The target was a MerR family transcriptional regulator from Salicibibacter.

Target sequence: MPLFSIRIVKDLTDLTPRQIRYYESHGFVTPARTEGNQRLFSFADVDRLLDIKQLTERGINMAGIKEVFRDRAEQEEKQSKAERERIETKRLHEQLRWEALNNAHAHKASMIQGQIAHFFH

Starting antibody Fv, numbered sequentially along each chain: VH: EVKLDETGGGLVQPGRPMKLSCVASGFTYIIKSYNWVRQSPEKGLEWVAQILIEDDEIETYYSDSVKGRFTISRDDSKSSVYLQMNNLRVEDMGIYYCTGLVDNIAYWGQGTSVTVSS VL: DVVMTQTPLSLPVSLGDQASISCRSSQSLLSSNGENFLRWYLQKPGQSPKVLIYKATNRASGVPDRFSGSGSGTDFTLKISRVEAEDLGVYFCSQSQGPRETFGGGTKLEIK

The predicted pose of the binder on its target:
């Protein structure tokens, strides 16, 4: 399962390390830690950070972002958990993979290939 | 030969401050993660504080028992890490070790003794 | 906090005996990477702890192969295949994930 350093997450999301740490402190992501306490982010963590970035780019403040995620959690509770998770996960991953590949700088394309290799590791 | 050397321990009255120092020598690269760990007969080995460099940012972490009273800092130009201990309590006494993590190995200094007594 | 429990507290042995020390954690130490963040230390009298084993099974540089670590998740074991006089001291396990390393209470290895 691939894990990403905060430096790579910065490159993938265009968030500053300060922003990433801020979102972590508010419970939006909970990355794993090395023995030295360095952050290791999953692909799901990166997806969540990209969601936050899209919401902030639409002008939604942090209180609004918390409300959006709360509302999503409530709607998901009403729907079949298995069906919702399957549909959202597949669509989101396809969309994020497509967007990452189409935002291709040589560096980002190389990082996505490394990410895919780590994922099947 | 790598080593960590702690200094600054001694006798202190409750409520008073003390500052510990640790000098790293023989390491090729800057140590990213330093910790202070203390040892007492009653509580054994107990982690106290960490100072970490991650992506050129410095972060600090403290155990709940010392948060607000202790401050860890580093000066990489002197290969040094410090622990400023304010408002010392009897339960803070023990041997304080400086540790540094390199290639999965936690290197430990020899320790410096802190005695808190009225 | 992750609680680390060692047994036995004291382990008297004769030179040449096999020794076995148990360490149990209150939470799984198996990371998402498949690594177990458990360390074994030896503290000889008058000295600071020194790492013997990291990530449950890996010997630190210079540690003799008579020391071996095993286990995963919550149950871990340190074995010394043939105890030598230089092995005397107190053995500690620790969970080493994140900033808050927590330590077992120690096992004193003594020669009869």
């Amino acid at each position: 399962m691939p894990l990403f350093s905060i430096r790579i997450v910065k490159d993938l999301t265009d968030l500053t390390p300060r922003q990433i740490r801020y979102y972590e402190s508010h419970g939006f992501v909970t990355p794993a830690r090395t023995e030295g306490n360095q952050r290791l982010f999953s692909f799901a963590d990166v997806d969540r950070l990209l969601d936050i970035k899209q919401l902030t780019e639409r002008g939604i403040n942090m209180a609004g972002i918390k409300e959006v995620f709360r509302d999503r959690a409530e709607q998901e509770e009403k729907q079949s958990k298995a069906e919702r998770e399957r549909i959202e996960t597949k669509r989101l991953h396809e969309q994020l993979r497509w967007e990452a590949l189409n935002n291709a700088h040589a560096h980002k394309a190389s990082m996505i290939q490394g990410q895919i290799a780590h994922f099947f590791h | 030969e790598v080593k960590l050397d702690e200094t600054g321990g001694g006798l202190v009255q409750p409520g008073r401050p003390m500052k510990l120092s640790c000098v790293a020598s023989g390491f090729t690269y800057i140590i990213k993660s330093y910790n202070w760990v203390r040892q007492s007969p009653e509580k054994g080995l107990e982690w106290v504080a960490q100072i970490l460099i991650e992506d050129d940012e410095i972060e600090t972490y403290y155990s709940d028992s010392v948060k607000g009273r202790f401050t860890i800092s580093r000066d990489d130009s002197k290969s040094s890490v410090y622990l400023q201990m304010n408002n010392l309590r009897v339960e803070d006494m023990g041997i304080y070790y400086c540790t540094g993590l390199v290639d999965n190995i936690a290197y430990w200094g020899q320790g410096t003794s802190v005695t808190v007594s009225s | 906090d992750v609680v680390m429990t060692q047994t036995p507290l004291s382990l008297p042995v004769s030179l040449g005996d096999q020794a076995s020390i148990s360490c149990r954690s209150s939470q799984s130490l198996l990371s998402s990477n498949g690594e177990n963040f458990l360390r074994w230390y030896l503290q000889k009298p008058g000295q600071s702890p020194k790492v013997l084993i990291y990530k449950a099974t890996n010997r630190a540089s210079g540690v003799p192969d008579r020391f071996s670590g095993s286990g995963s998740g919550t149950d871990f074991t340190l074995k010394i295949s043939r105890v030598e006089a230089e092995d005397l001291g107190v053995y500690f396990c620790s969970q080493s994930q994140g900033p808050r390393e927590t330590f077992g209470g120690g096992t004193k290895l003594e020669i009869k």

All structures and binding outcomes described here were computed rather than measured.

The first design combined light F37N, S96H, G98Y and P99H, which lowered predicted affinity relative to the starting antibody, the initial baseline. The edits spanned CDR-L1 and CDR-L3 and put large rings in place of three small residues. Neither antibody could be placed reliably on the target, so no contact could account for the loss.

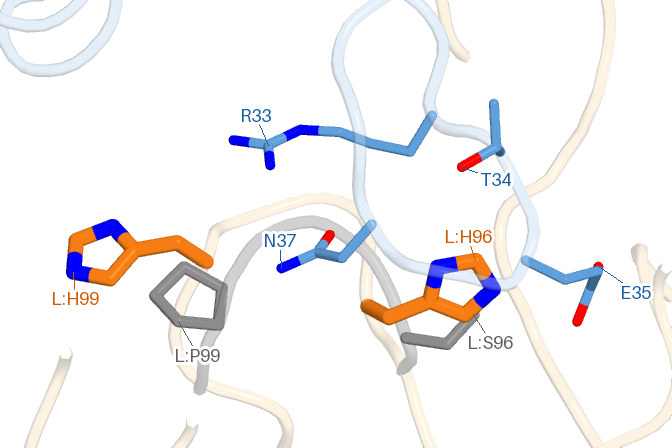
Light S96H and P99H near target Arg33, Thr34, Glu35 and Asn37, with the old binder laid onto the new pose, old side chains in gray, new ones in orange and target residues in blue. These views use one predicted model apiece and draw its polar contacts as dashes; the description keeps to bonds found in a majority of the models.

With heavy E54V and D55Q, the antibody was probably a weaker binder than the baseline. The pair removed two negative charges from CDR-H2. These may have been useful against a target rich in arginine, but the binding geometry remained too uncertain to tell.

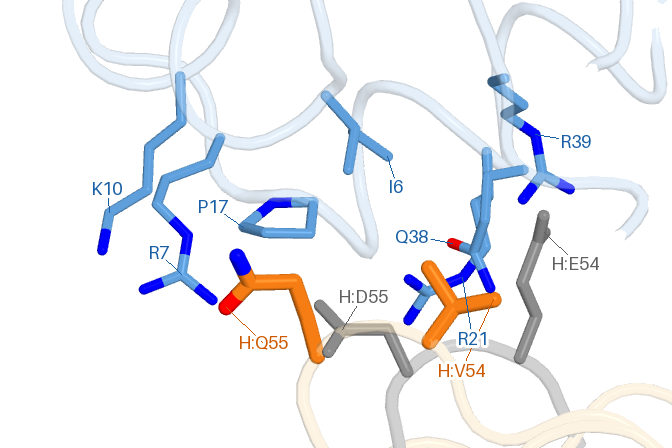
Heavy E54V and D55Q near target Ile6, Arg7, Lys10, Arg21 and Arg39.

Heavy D55Y and E59D with light N33I and F37L gave a predicted tie with the baseline. This design did settle into a defined pose. Heavy Tyr55 lay against target Arg7, Lys10 and Pro17, and heavy Asp59 formed salt bridges with target Arg21 and Arg39. Light Ile33 rested on target Leu3, and light Leu37 on target Glu35. These plausible contacts brought no clear gain, and the starting antibody remained the baseline.

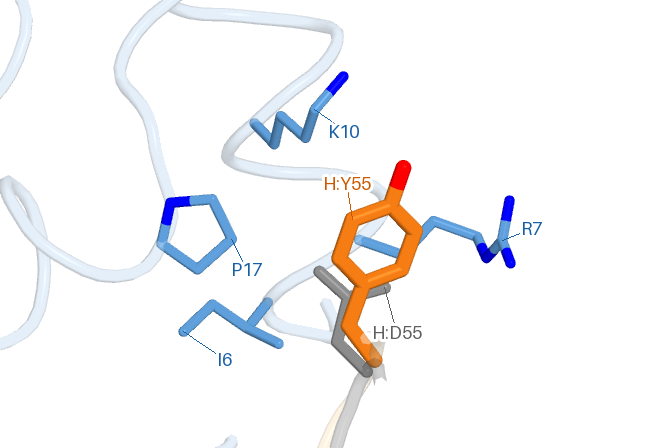
Heavy D55Y beside target Ile6, Arg7, Lys10 and Pro17.

Once heavy L52N and light N33I were introduced, the antibody became a tighter binder in the prediction. Where the baseline had no reliable pose, heavy Asn52 in CDR-H2 now grazed target Gly36, Asn37 and Gln38, and light Ile33 in CDR-L1 brushed target Ala32 and Leu40. An amide plausibly suited the polar stretch and an isoleucine the nonpolar patch, though the contacts were faint and neither edit was tested alone.

Both were carried forward. In this new baseline, heavy Asp55 paired with target Lys10, heavy Glu59 with target Arg21 and Arg39, and light Arg39 with target Glu35.

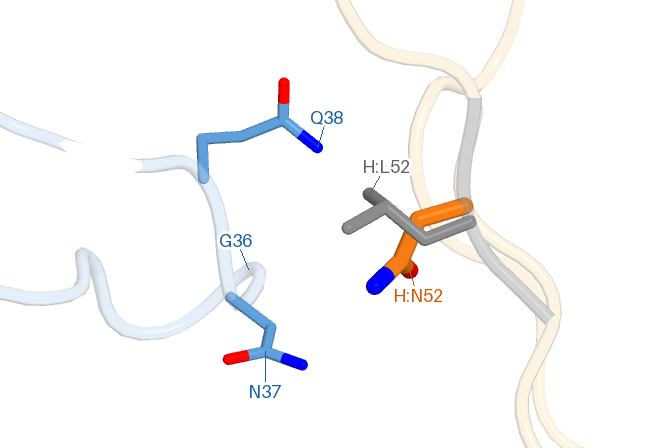
Heavy L52N beside target Gly36, Asn37 and Gln38.

Heavy S33H and E59D left predicted affinity about the same. In CDR-H1, heavy Ser33 had rested on target Gly36, and histidine added a hydrogen bond to its backbone. Heavy Asp59, though shorter than glutamate, kept the salt bridges to target Arg21 and Arg39, suggesting that either acid could serve. Elsewhere, light Ile33 gained packing on target Pro2 and Leu40, while heavy Leu101 lost it on target Glu35. The edits were not kept.

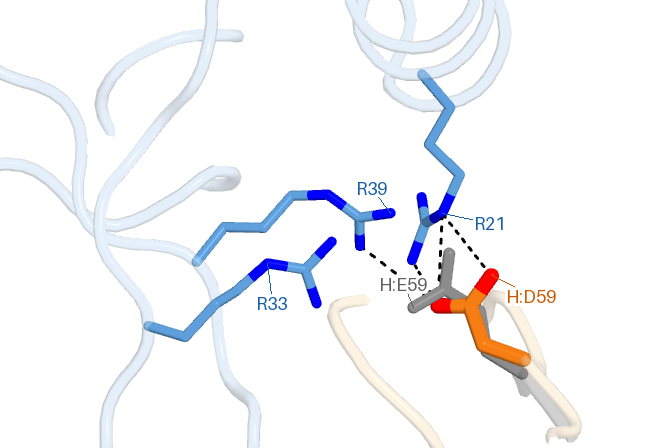
Heavy E59D among target Arg21, Arg33 and Arg39.

A design carrying heavy S33N and D55Q with light F37S and G98T probably bound about as well as the baseline. Heavy Asn33 also hydrogen-bonded to the target Gly36 backbone. Neutral heavy Gln55 gave up the salt bridge to target Lys10 and lay against target Ile6, Arg7 and Pro17. Light Ser37 kept the phenylalanine's contact with target Glu35 but lost target Thr34, and light Thr98 lost a faint contact with target Asn37. New hydrogen bonds from heavy Asn52 and a salt bridge from heavy Glu57 to target Arg18 may have offset these losses. The baseline stood.

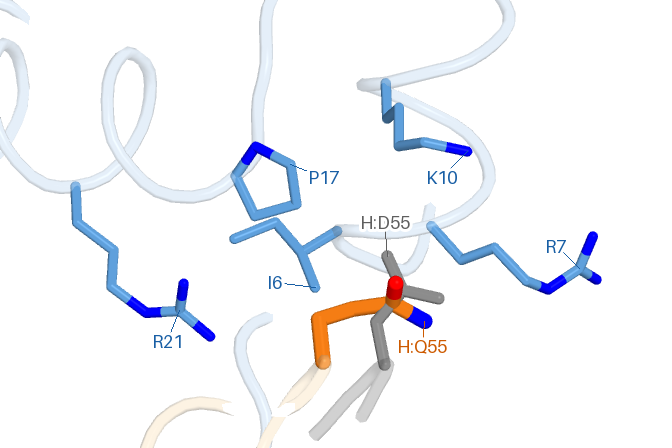
Heavy D55Q near target Ile6, Arg7, Lys10 and Pro17.

When light R39Y was compared with the baseline, the predicted advantage went to the baseline. This CDR-L1 arginine had formed a salt bridge with target Glu35, which a neutral tyrosine could not reproduce, and the design no longer had a dependable pose. Because the edit stood alone, it suggested that this charge pair helped anchor the complex.

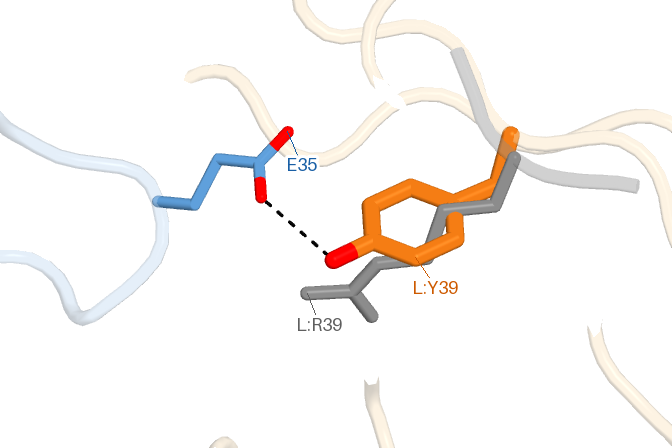
Light R39Y beside target Glu35.

With heavy K32Y and light S32P, I33V and R39D in place, the antibody was predicted to become a far weaker binder, and it too lacked a reliable pose. Heavy Lys32 had only skimmed target Gln38, and light Ser32 and Ile33 had only skimmed the patch around target Ala32. The likeliest cause was light Asp39, which put a negative charge where arginine had paired with target Glu35. The other edits, including a proline that could constrain CDR-L1, may have contributed.

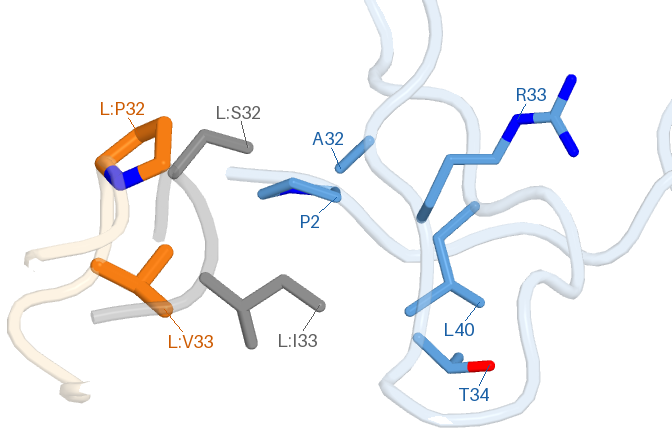
Light I33V and S32P near target Pro2, Ala32 and Leu40, with the variant laid onto the earlier design's pose.

Light A56L and P99A raised predicted affinity. Light position 56, in CDR-L2, made no lasting target contact with either side chain, and light position 99, in CDR-L3, only grazed target Asn37 before and after. The differences lay elsewhere. Heavy Asn52 gained hydrogen bonds to the target Asn37 backbone and to target Gln38, and heavy framework Tyr61 gained one to target Arg33. Heavy Glu54 lost a salt bridge to target Arg21, and light Phe37 lost its packing on target Thr34. Removing the proline may have let the loops seat differently, but the two edits were not separated. Both joined the baseline.

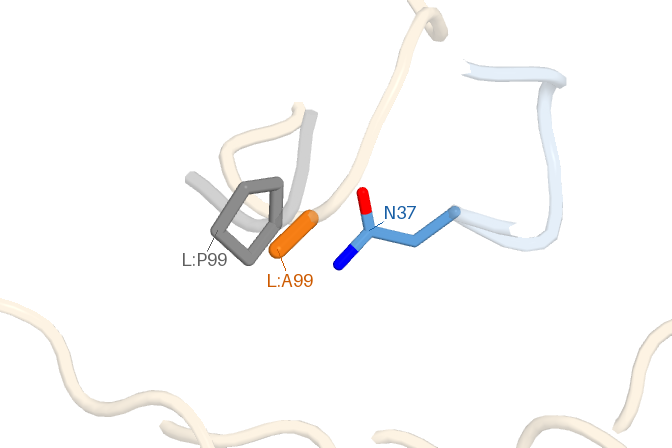
Light P99A beside target Asn37.

The design with light Q97D and G98Q was probably weaker than this baseline. Light Gln97 had hydrogen-bonded to the backbone of target Arg33, and light Gly98 had made a backbone-to-backbone hydrogen bond with target Thr34. Aspartate, whose side chain normally cannot donate a hydrogen bond, held no contact, and light Gln98 merely leaned on target Arg33. Heavy Asn52 also lost its hydrogen bonds. Heavy Glu54 and light Phe37 regained their earlier contacts, but these apparently did not make up for the lost polar fit.

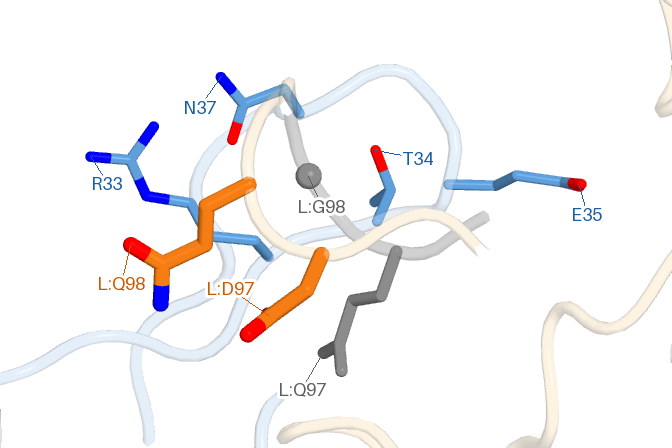
Light G98Q and Q97D near target Arg33, Thr34, Glu35 and Asn37.

For heavy S33N and Y34M with light S32G and S96K, the predicted advantage over the baseline lay with the new design. Heavy Asn33 added a hydrogen bond to the target Gly36 backbone, and heavy Asn52 gained one there while losing its bond to target Gln38. Light Lys96 replaced serine's packing and hydrogen bond on target Glu35 with a bond to that residue's backbone. Light Gly32 touched target Pro2 more lightly than serine had, and heavy position 34 stayed out of contact.

Firmer recognition of the backbone of target Glu35 and Gly36 was a plausible explanation. However, S33N had already appeared in a tied design, and no single edit could be credited. All four were carried forward.

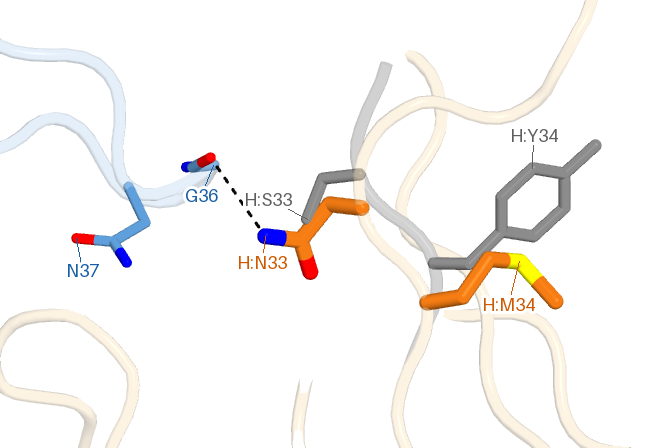
Heavy S33N and Y34M near target Gly36 and Asn37.

Once heavy E57Y, E59Y and L101Y and light G32T were introduced, predicted binding became far weaker. Heavy Tyr57 still lay on target Pro17 but lost the salt bridge to target Arg21. Heavy Tyr59 packed on and hydrogen-bonded to that arginine, at the cost of the salt bridge to target Arg39. In CDR-H3, heavy Tyr101 lost leucine's contact with target Glu35, while light Thr32 only brushed target Ala32. Aromatic rings seemed poor substitutes for acids on this basic surface, although the loss could not be divided among the edits.

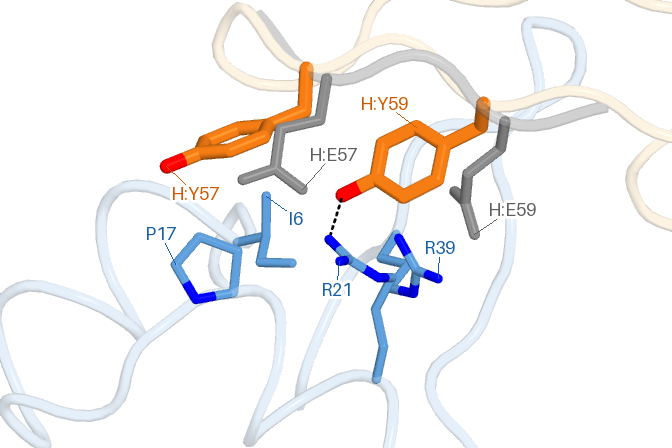
Heavy E59Y and E57Y near target Ile6, Pro17, Arg21 and Arg39.

Heavy Y29S increased predicted affinity and was kept in the baseline. Neither tyrosine nor serine at this CDR-H1 position held a contact with the target, so the contacts did not explain the gain. An indirect effect on loop shape was possible.

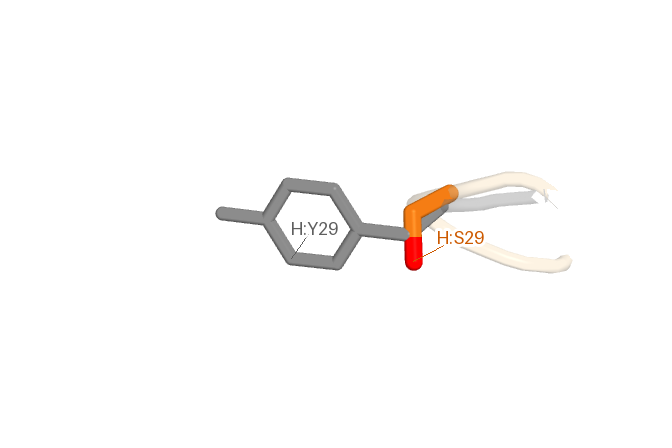
Heavy Y29S, with no target residue close enough to be drawn.

With heavy D56G and light E101Q, the antibody was probably as good a binder as the baseline, which was retained. Neither position engaged the target before or after, and the only gain was packing of light Ile33 on target Thr34. Removing these acids appeared to cost little, presumably because they had no partners on the target.

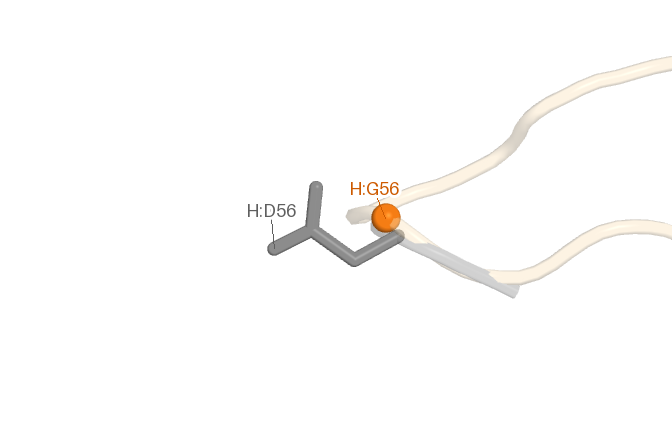
Heavy D56G, with no target residue close enough to be drawn.

Light A99T, set against the baseline, came off worse in predicted binding. Threonine grazed target Asn37 as alanine had, but heavy Asn52 lost its hydrogen bond to the target Gly36 backbone and heavy Tyr61 lost its bond to target Arg33. Heavy Glu54 gained a salt bridge to target Arg21. The exchange roughly reversed the one that accompanied P99A, suggesting that a side chain larger than alanine here disturbed the neighboring heavy-chain contacts.

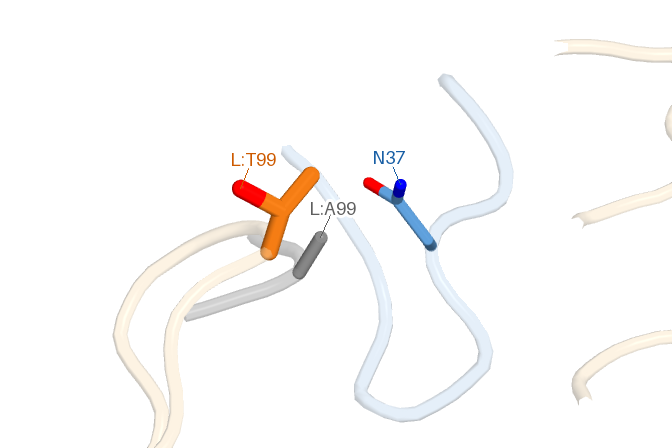
Light A99T beside target Asn37.

The best design overall was therefore the baseline reached with heavy Y29S. It also carried heavy S33N, Y34M and L52N and light S32G, N33I, A56L, S96K and P99A. It was predicted to bind far better than the starting antibody, with moderate confidence in the modelled interface.

Final sequence: VH: EVKLDETGGGLVQPGRPMKLSCVASGFTSIIKNMNWVRQSPEKGLEWVAQINIEDDEIETYYSDSVKGRFTISRDDSKSSVYLQMNNLRVEDMGIYYCTGLVDNIAYWGQGTSVTVSS VL: DVVMTQTPLSLPVSLGDQASISCRSSQSLLSGIGENFLRWYLQKPGQSPKVLIYKLTNRASGVPDRFSGSGSGTDFTLKISRVEAEDLGVYFCSQKQGARETFGGGTKLEIK

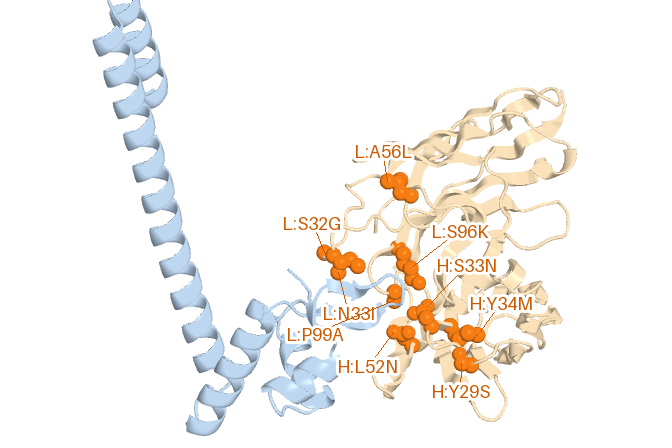
The whole final complex, with the target in pale blue, the binder in pale orange and side chains that differ from the start as orange spheres.

The predictions favored a binder that gripped the target stretch from Arg33 to Arg39 and matched the charges around it. Target Glu35 called for arginine at light 39, and was also held by light Lys96 at its backbone and by packing from light Phe37 and heavy Leu101. Target Gly36 and Asn37 suited hydrogen-bonding side chains, supplied by heavy Asn33, Gln50, Asn52 and Tyr61. The basic surface of target Arg7, Lys10, Arg21 and Arg39 was met by acids at heavy 54, 55, 57 and 59, although position 55 lost its charge in designs that tied. Nonpolar light Ile33 covered target Pro2 and Leu40.

The predictions also favored alanine at light 99 and, for reasons the contacts did not show, serine at heavy 29. They argued against replacing light Arg39 with tyrosine or an acid, trading heavy Glu57 and Glu59 for aromatic rings, or disturbing light Gln97 and Gly98. Of those three warnings, only the one against tyrosine at light 39 rested on an edit tested alone.